# Nanobody variants against a bacterial 6-O-methylguanine DNA methyltransferase DNA binding domain protein

The target is a bacterial protein annotated as a 6-O-methylguanine DNA methyltransferase, DNA binding domain protein, and the sequence here may be one domain of it. The binder is a 126-residue nanobody (VHH).

Target sequence: MAVDIASFRKDVYSIVASIPRGRVLSYGQVAWLTGHPTHCRLVGSVLHGAAESDGLPCHRVVNSAGRTVPGWQEQRRLLEAEGITFRPNGCVDMKKWQWKLE

Starting nanobody: EVQLVESGGGLVQPGGSLRLSCAASGFKWFKLYYIHWVRRAPGKGEELVARIHPLLGSTYYADSVKGRFTISADISKNTAYLQMNSLRVEDTAVYYCARSLGVDPDGSDFSPADHWGQGTLVTVSS

This is the structural model for those sequences.
């Protein structure tokens, strides 16, 4: 299934910009919300390219287990500043903080 | 409680027009849900007619309605619309709206829908 990268990037940015403070989405959820549920890796690639100066809350995107980006140590601090708690294994408590869109 | 309420159905002559509305209530994030219009003709299965993502603006139309029907959404009113022009007898059906957070990647399947309206009847007849 072919994906127009420019359109996909725009849609990912729109969805990520909509994540409320204190909530997270997984890469798979973001992909699913764009209508491209099989493109979770492309979501990661697109967000890796996003400049932090754009103000996009990329820190609110984690993997399905709640794991933050390896090597991005500030991500956890940003999430904790929003009140998000982590499990002992170092992952976001997804049962509590995953955005359900309810 | 989540509610989807369809309205705007009725009796119309071939070639006429109708505008259906799907008013959503009971949930906060209307703009992030796909809204589907699905129809069921007497004795037939469900057919996806059109779908919109209100935030992203993307749309889908069944081949049978392309060029005649237009789906739109008003996020401020939590309402989706189906403008139906050049109506034909074969458009006669009960029209339902449904919401979903995702879709089938092949673009036609509303199986992830978790809430449906009660339906509104459209009859196209001379």
């Amino acid at each position: 299934m072919a994906v127009d990268i420019a359109s996909f990037r725009k849609d990912v940015y729109s969805i990520v910009a909509s994540i409320p403070r204190g909530r997270v989405l997984s890469y798979g959820q973001v992909a699913w919300l764009t209508g491209h549920p099989t493109h979770c890796r492309l979501v990661g690639s697109v967000l890796h390219g996003a400049a932090e100066s754009d103000g996009l809350p990329c820190h609110r995107v984690v993997n399905s287990a709640g794991r933050t980006v390896p090597g991005w140590q500030e991500q956890r601090r940003l999430l904790e500043a929003e009140g998000i708690t982590f499990r002992p294994n170092g992952c976001v408590d997804m049962k509590k903080w995953q955005w359900k869109l309810e | 409680e989540v509610q989807l309420v369809e309205s705007g159905g009725g009796l119309v002559q071939p070639g006429g027009s109708l505008r259906l509305s799907c008013a959503a209530s009971g949930f906060k994030w209307f703009k992030l849900y796909y809204i589907h219009w699905v129809r069921r003709a007497p004795g037939k299965g469900e057919e996806l007619v059109a779908r919109i993502h209100p935030l992203l603006g993307s749309t889908y139309y069944a081949d049978s309605v392309k060029g005649r029907f237009t789906i739109s959404a008003d996020i401020s009113k939590n309402t989706a619309y189906l403008q139906m022009n050049s109506l034909r007898v074969e458009d006669t059906a009960v029209y339902y709206c449904a919401r979903s957070l995702g879709v089938d990647p092949d673009g036609s399947d509303f199986s992830p829908a978790d809430h449906w309206g009660q339906g509104t009847l459209v009859t196209v007849s001379s």

The site on the target combines helical residues (K10, D11, S14, I15, S18 and W32 to T34) with loop residues (P20, G35, P37, T38, W99, L101 and E102). Numbering runs sequentially along each chain, not by an antibody scheme, and both chains have an L101. All structures and binding outcomes here are computed, and none is measured.

## Trial 1: L56Y

Binder L56, in CDR2, rests against target D11 and I15 and is swapped for tyrosine. If L56Y is engineered into this binder, the target is predicted to find it a looser partner, so the starting design remains the running best. The variant cannot be placed reliably on the target. The ring may be too bulky for the space beside this helix.

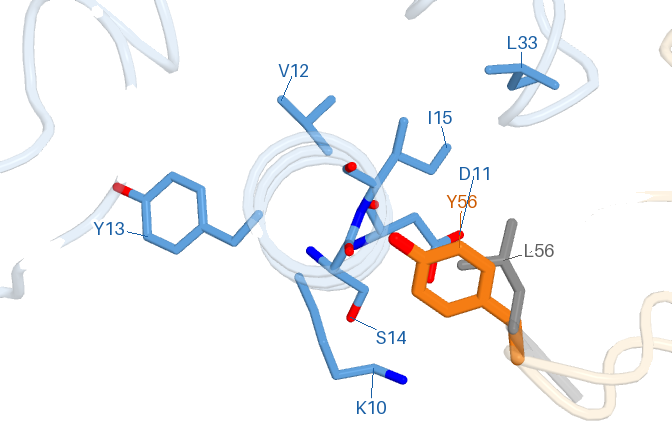
L56Y laid onto the earlier design's pose, with the old side chain gray, the new one orange and target residues, including D11, S14 and I15, blue. Each close-up shows one of several predicted models, with close polar atoms joined by dashes; the text counts only contacts that most of the models share.

## Trial 2: W29L

Leucine replaces W29 of CDR1, which lies against target P20, W99, L101 and E102 and hydrogen bonds to the E102 backbone. Introduce W29L and what you get is a decline in predicted binding. No dependable pose emerges. Leucine probably cannot span this loop surface as the broad indole does, and its side chain has no hydrogen bond donor.

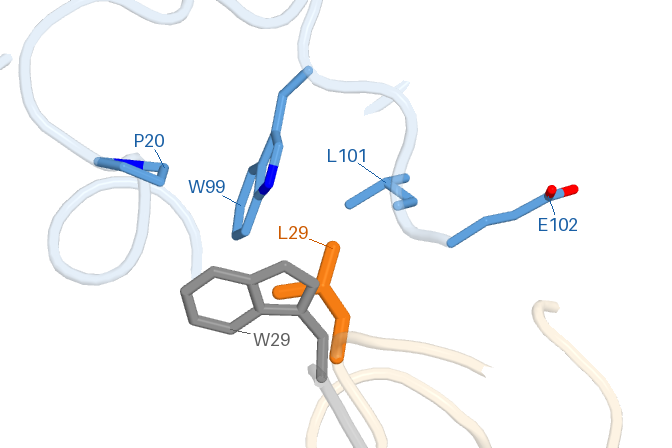
W29L with target P20, W99, L101 and E102.

## Trial 3: L32M

Binder L32, in CDR1, touches target W99 and L101 and becomes methionine. Against the target, the L32M form is predicted to perform far better than the running best, and it takes over that role. M32 keeps both contacts, while binder L55 gains one with target I15. A flexible, unbranched chain may settle into this hydrophobic patch more easily, letting CDR2 sit closer too.

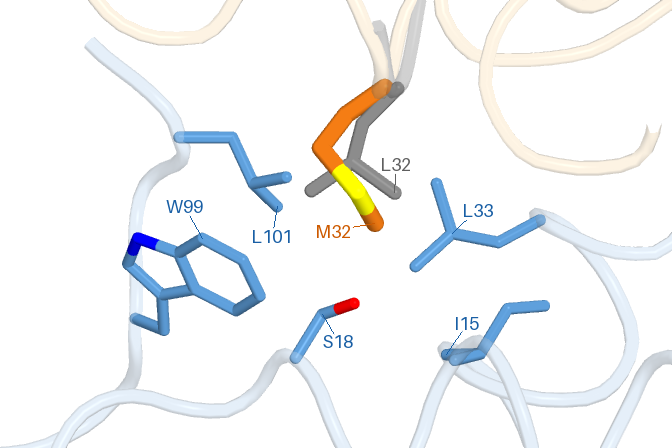
L32M with target I15, S18, L33, W99 and L101.

## Trial 4: L55W

This swap puts tryptophan at L55 of CDR2, which sits against target S14 and I15. The L55W variant is a far worse predicted binder than the running best. Its position on the target is uncertain, but a plausible reason is that the helix face leaves too little room for an indole.

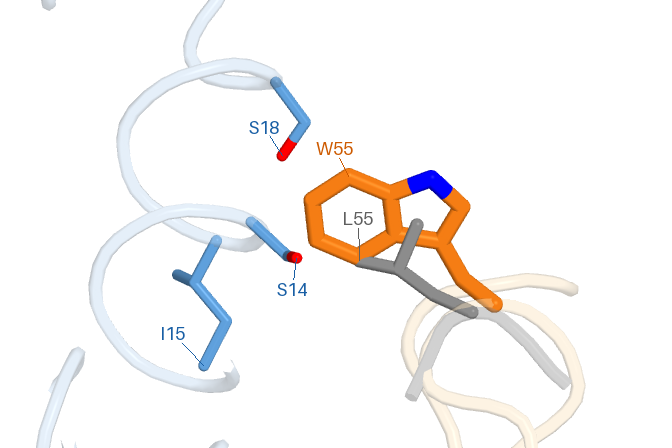
L55W with target S14, I15 and S18.

## Trial 5: S111D

Binder S111, in CDR3, has no consistent target contact and becomes aspartate. With S111D engineered in, the target is expected to find the nanobody a looser partner, and serine stays. D111 makes no consistent contact either, so the contacts do not explain the loss.

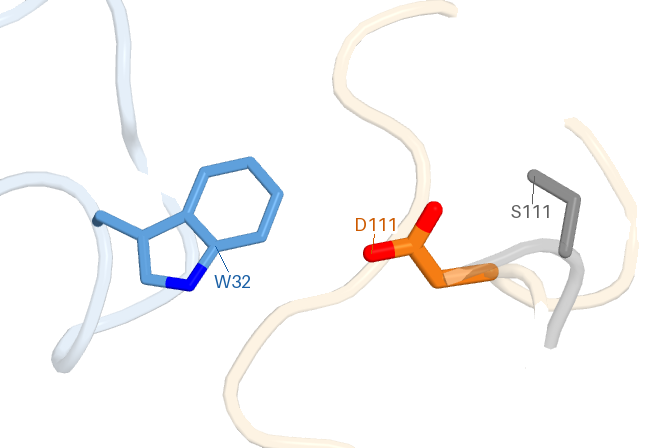
S111D with target W32.

## Trial 6: Y33I

Isoleucine replaces Y33 of CDR1, which hydrogen bonds to the backbone of target L101. Introduce Y33I and the result is a large decline in computed binding. The modelled complex has no trustworthy arrangement. A short, branched aliphatic residue probably fails to maintain the hydrogen bond, and it may also alter the shape of CDR1.

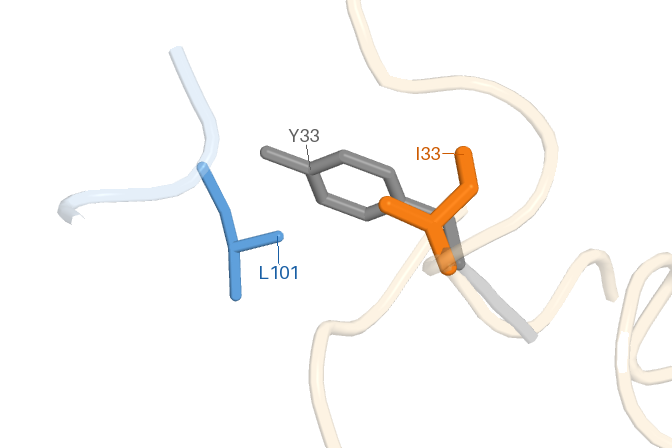
Y33I with target L101.

## Trial 7: L55F

Binder L55, in contact with target S14 and I15, now becomes phenylalanine. In the prediction, the L55F form performs far worse than the running best, and its binding mode is unresolved. Both aromatic swaps here fare badly, which suggests that size and shape matter more at this spot than added hydrophobic surface.

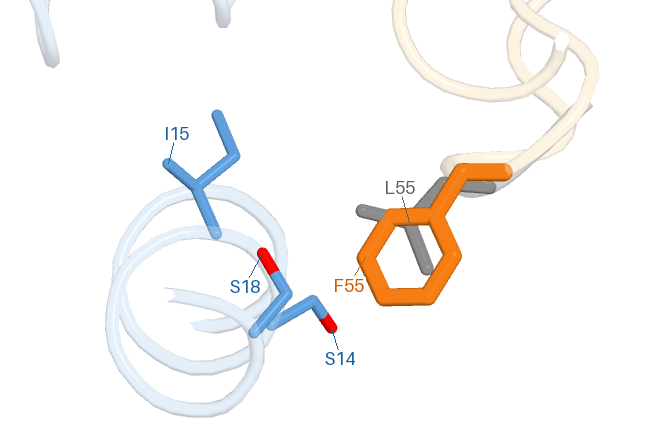
L55F with target S14, I15 and S18.

## Trial 8: L101W

The binder's L101, in CDR3, nestles against the target's W32, L33 and L101 and is swapped for tryptophan. The L101W variant is modelled as a far worse binder than the running best, with no reliable placement. Leucine likely fills this hydrophobic space already, so a double ring would push the surfaces apart.

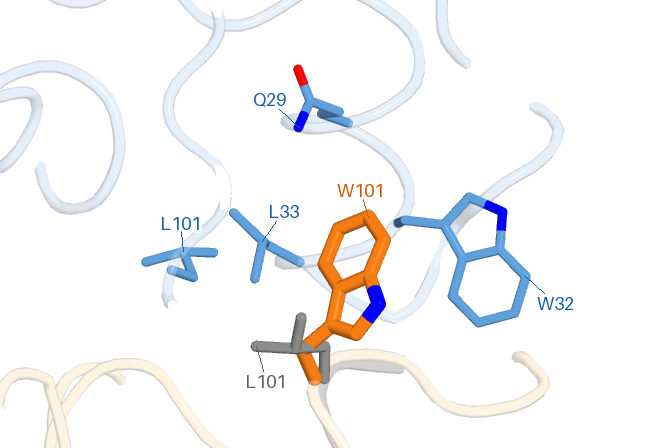
Binder L101W with target Q29, W32, L33 and L101.

## Trial 9: K28N

Asparagine replaces K28 of CDR1, which only grazes target E102. If K28N is built into this binder, the target is predicted to find it a looser partner, and lysine stays. N28 does gain a hydrogen bond to the E102 backbone. That bond may be worth less than lysine's positive charge near the acidic E102 side chain.

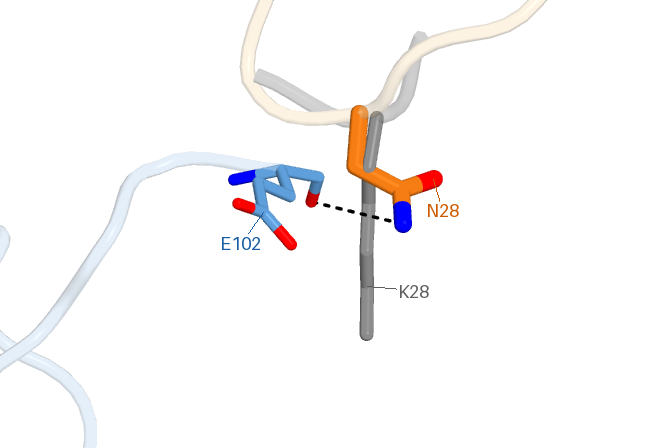
K28N with target E102.

## Trial 10: L56Q

Binder L56, lying against target D11 and I15, is swapped for glutamine. Introduce L56Q and what you get is a steep decline in predicted binding. The nanobody finds no convincing pose. A polar amide is probably a poor cover for target I15. Together with L56Y, this points to a need for a compact, nonpolar side chain.

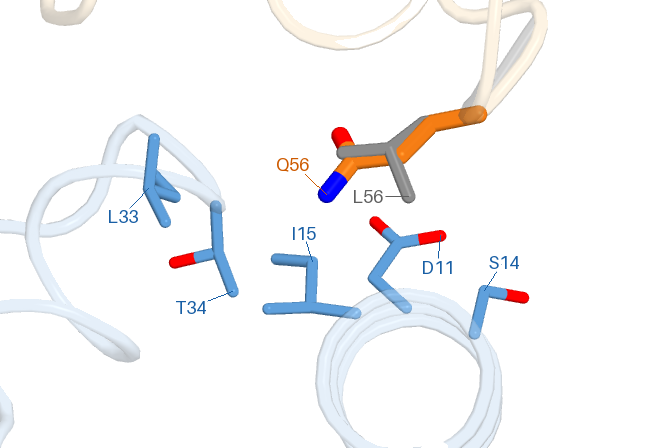
L56Q laid onto the earlier design's pose, with target D11, S14, I15, L33 and T34.

## Trial 11: K28S

Serine takes the place of binder K28, which brushes target E102. Against the target, the K28S form is computed to perform far worse than the running best, and its contacts cannot be assigned with confidence. Serine gives up the charge, as asparagine does, and may be too short to offer a hydrogen bond in return.

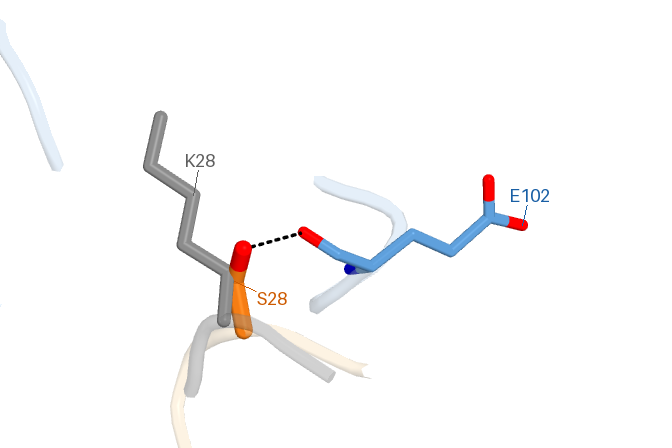
K28S with target E102.

## Trial 12: D104P

Binder D104, in CDR3, makes no lasting contact with the target and becomes proline. The D104P variant is a better predicted binder than the running best, so the swap is carried forward with L32M.

P104 has no lasting contact either. Elsewhere, binder Y34 loses its hydrogen bond to the backbone of target G35, and binder P105 loses contact with target P37. The contacts therefore do not explain the gain. Proline restricts the backbone and may steady CDR3, or removing a negative charge may help.

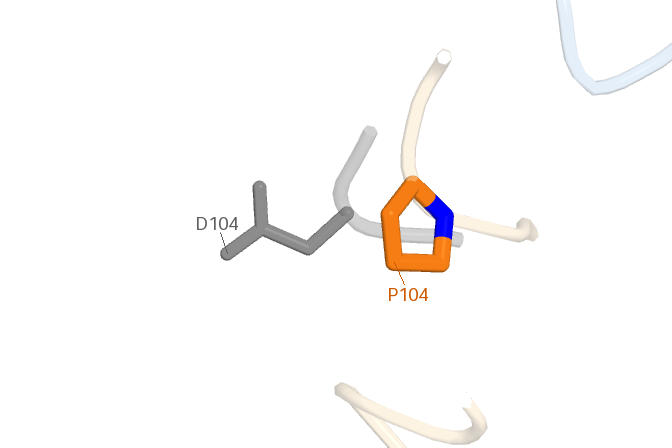
D104P, with no target residue close enough to be drawn.

## Trial 13: L56Q

Glutamine is tried at binder position 56 again, now alongside D104P, where L56 still touches target D11 and I15. If L56Q is engineered into this version, the target is expected to find it a far looser partner. The pose is again uncertain. The same result in two backgrounds supports the idea that this position needs nonpolar packing.

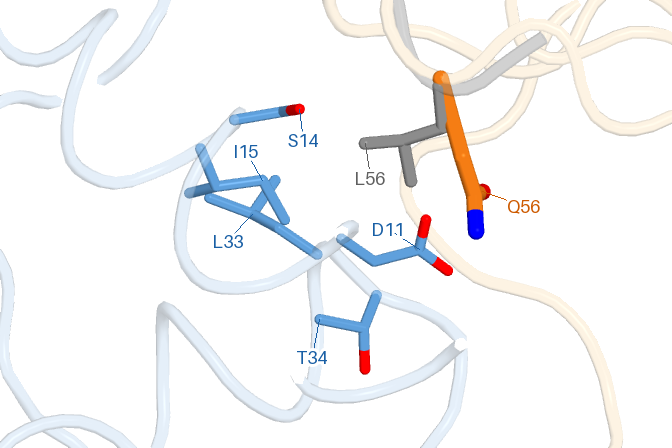
L56Q laid onto the earlier design's pose, with target D11, S14, I15, L33 and T34.

## Trial 14: Y34F

In the running best, Y34 of CDR1 only skims target L33, T34 and G35. Swapping it for phenylalanine removes just the hydroxyl. Introduce Y34F and what you get is an improvement in predicted binding, and the swap joins L32M and D104P in the running best.

F34 rests on target G35, and the surrounding interface adjusts. Binder M32 gains contact with target S18, binder L56 reaches target T34, and binder H53 hydrogen bonds to the backbone of target L33. In exchange, binder L55 leaves target I15 and binder L101 leaves target W32. Burying a hydroxyl without a good partner is costly, so removing it may let the ring lie closer to the glycine backbone.

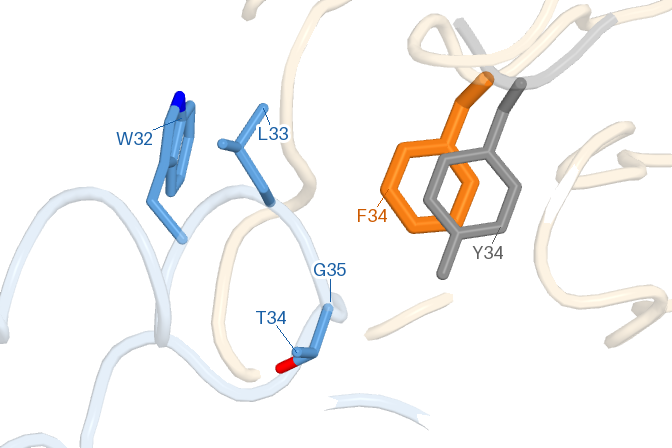
Y34F with target W32, L33, T34 and G35.

## Trial 15: K28L

Binder K28, still in glancing contact with target E102, becomes leucine. The K28L form is predicted to perform worse against the target than the running best. L28 makes no persistent contact. All three uncharged replacements lose ground, consistent with an electrostatic role for lysine that needs little direct contact.

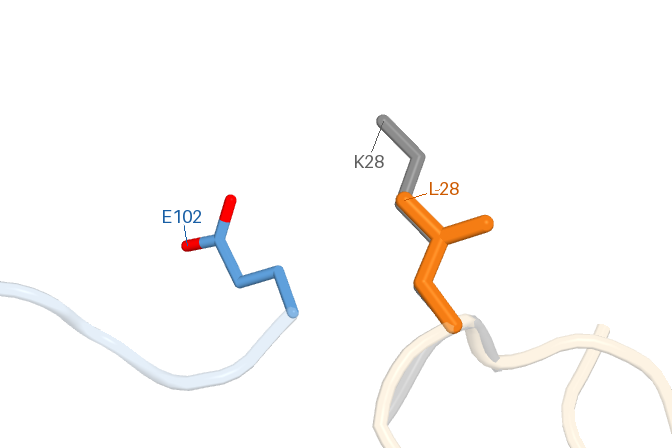
K28L with target E102.

## Trial 16: G102R

Arginine replaces G102 of CDR3, which lightly touches target W32. As modelled, the G102R variant is a far worse binder than the running best.

R102 lies against target W32, and binder L55 and L101 regain target I15 and W32, respectively. However, binder L101 loses target L33, and binder P112 loses target W32. The long side chain may displace better packing, or the loop may need glycine's backbone freedom.

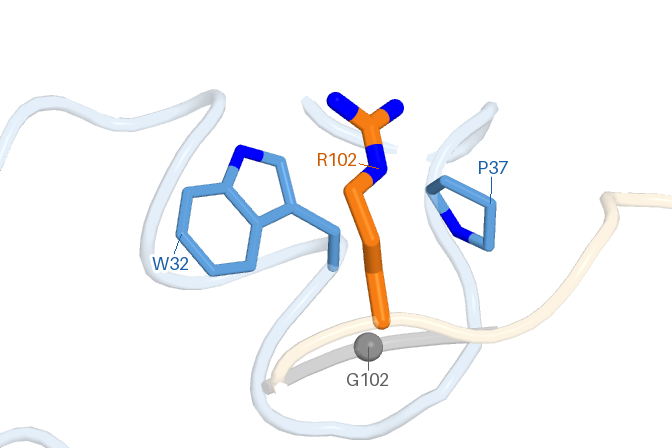
G102R with target W32 and P37.

## Trial 17: M32I

Binder M32, which now contacts target I15, S18, W99 and L101, is swapped for isoleucine. If M32I is engineered into this binder, the target is predicted to find it a far looser partner, and methionine stays. I32 keeps only the contact with target L101. Methionine outperforms both leucine and isoleucine, so its reach and lack of branching probably matter beyond hydrophobicity alone.

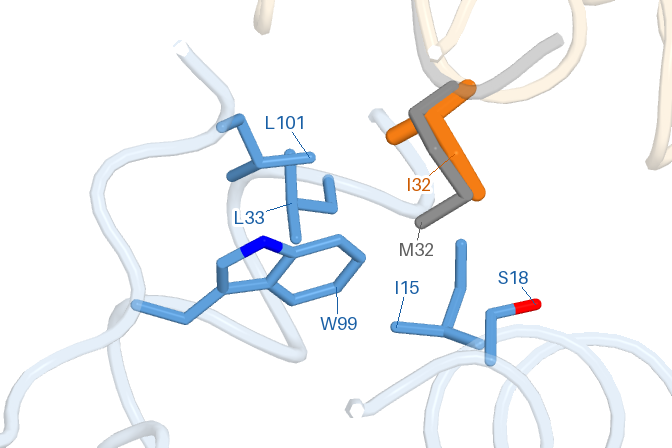
M32I with target I15, S18, L33, W99 and L101.

## The best design

The best design in the series carries L32M, Y34F and D104P. It is predicted to bind far better than the start, and its interface is modelled with confidence.

Final sequence: EVQLVESGGGLVQPGGSLRLSCAASGFKWFKMYFIHWVRRAPGKGEELVARIHPLLGSTYYADSVKGRFTISADISKNTAYLQMNSLRVEDTAVYYCARSLGVPPDGSDFSPADHWGQGTLVTVSS

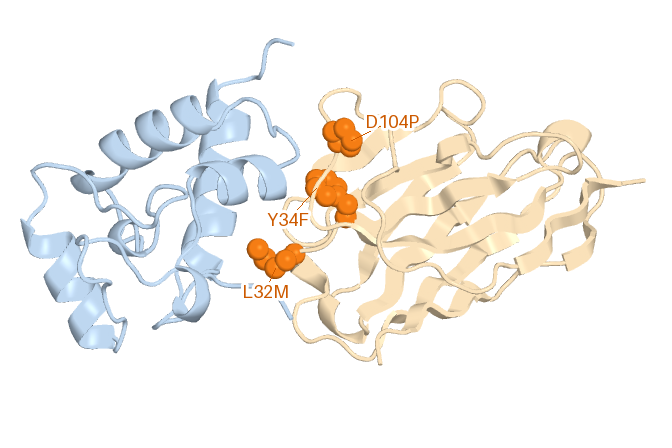
The whole final complex, with the target pale blue, the binder pale orange and the side chains that differ from the start as orange spheres.

## What this target wants from a binder

The predictions favor a mostly hydrophobic interface with closely fitted side chains. In CDR1, they favor a broad tryptophan at 29 over target P20 and W99, and a flexible methionine at 32 reaching from target I15 and S18 to W99 and L101. Tyrosine at binder position 33 supplies a hydrogen bond to the target backbone, while phenylalanine at 34 suits the surface at target G35.

Leucine is preferred at binder positions 55 and 56, along the target helix bearing D11, S14 and I15, and at binder position 101, against target L33 and L101. Among binder residues with little direct contact, the predictions favor lysine at 28, glycine at 102, proline at 104 and serine over aspartate at 111.

On the binder, they disfavor aromatic rings in place of those three leucines, a polar amide at 56, branched aliphatic residues at 29, 32 or 33, arginine at 102 and loss of the charge at 28. A new contact alone does not ensure better predicted binding, as K28N and G102R show.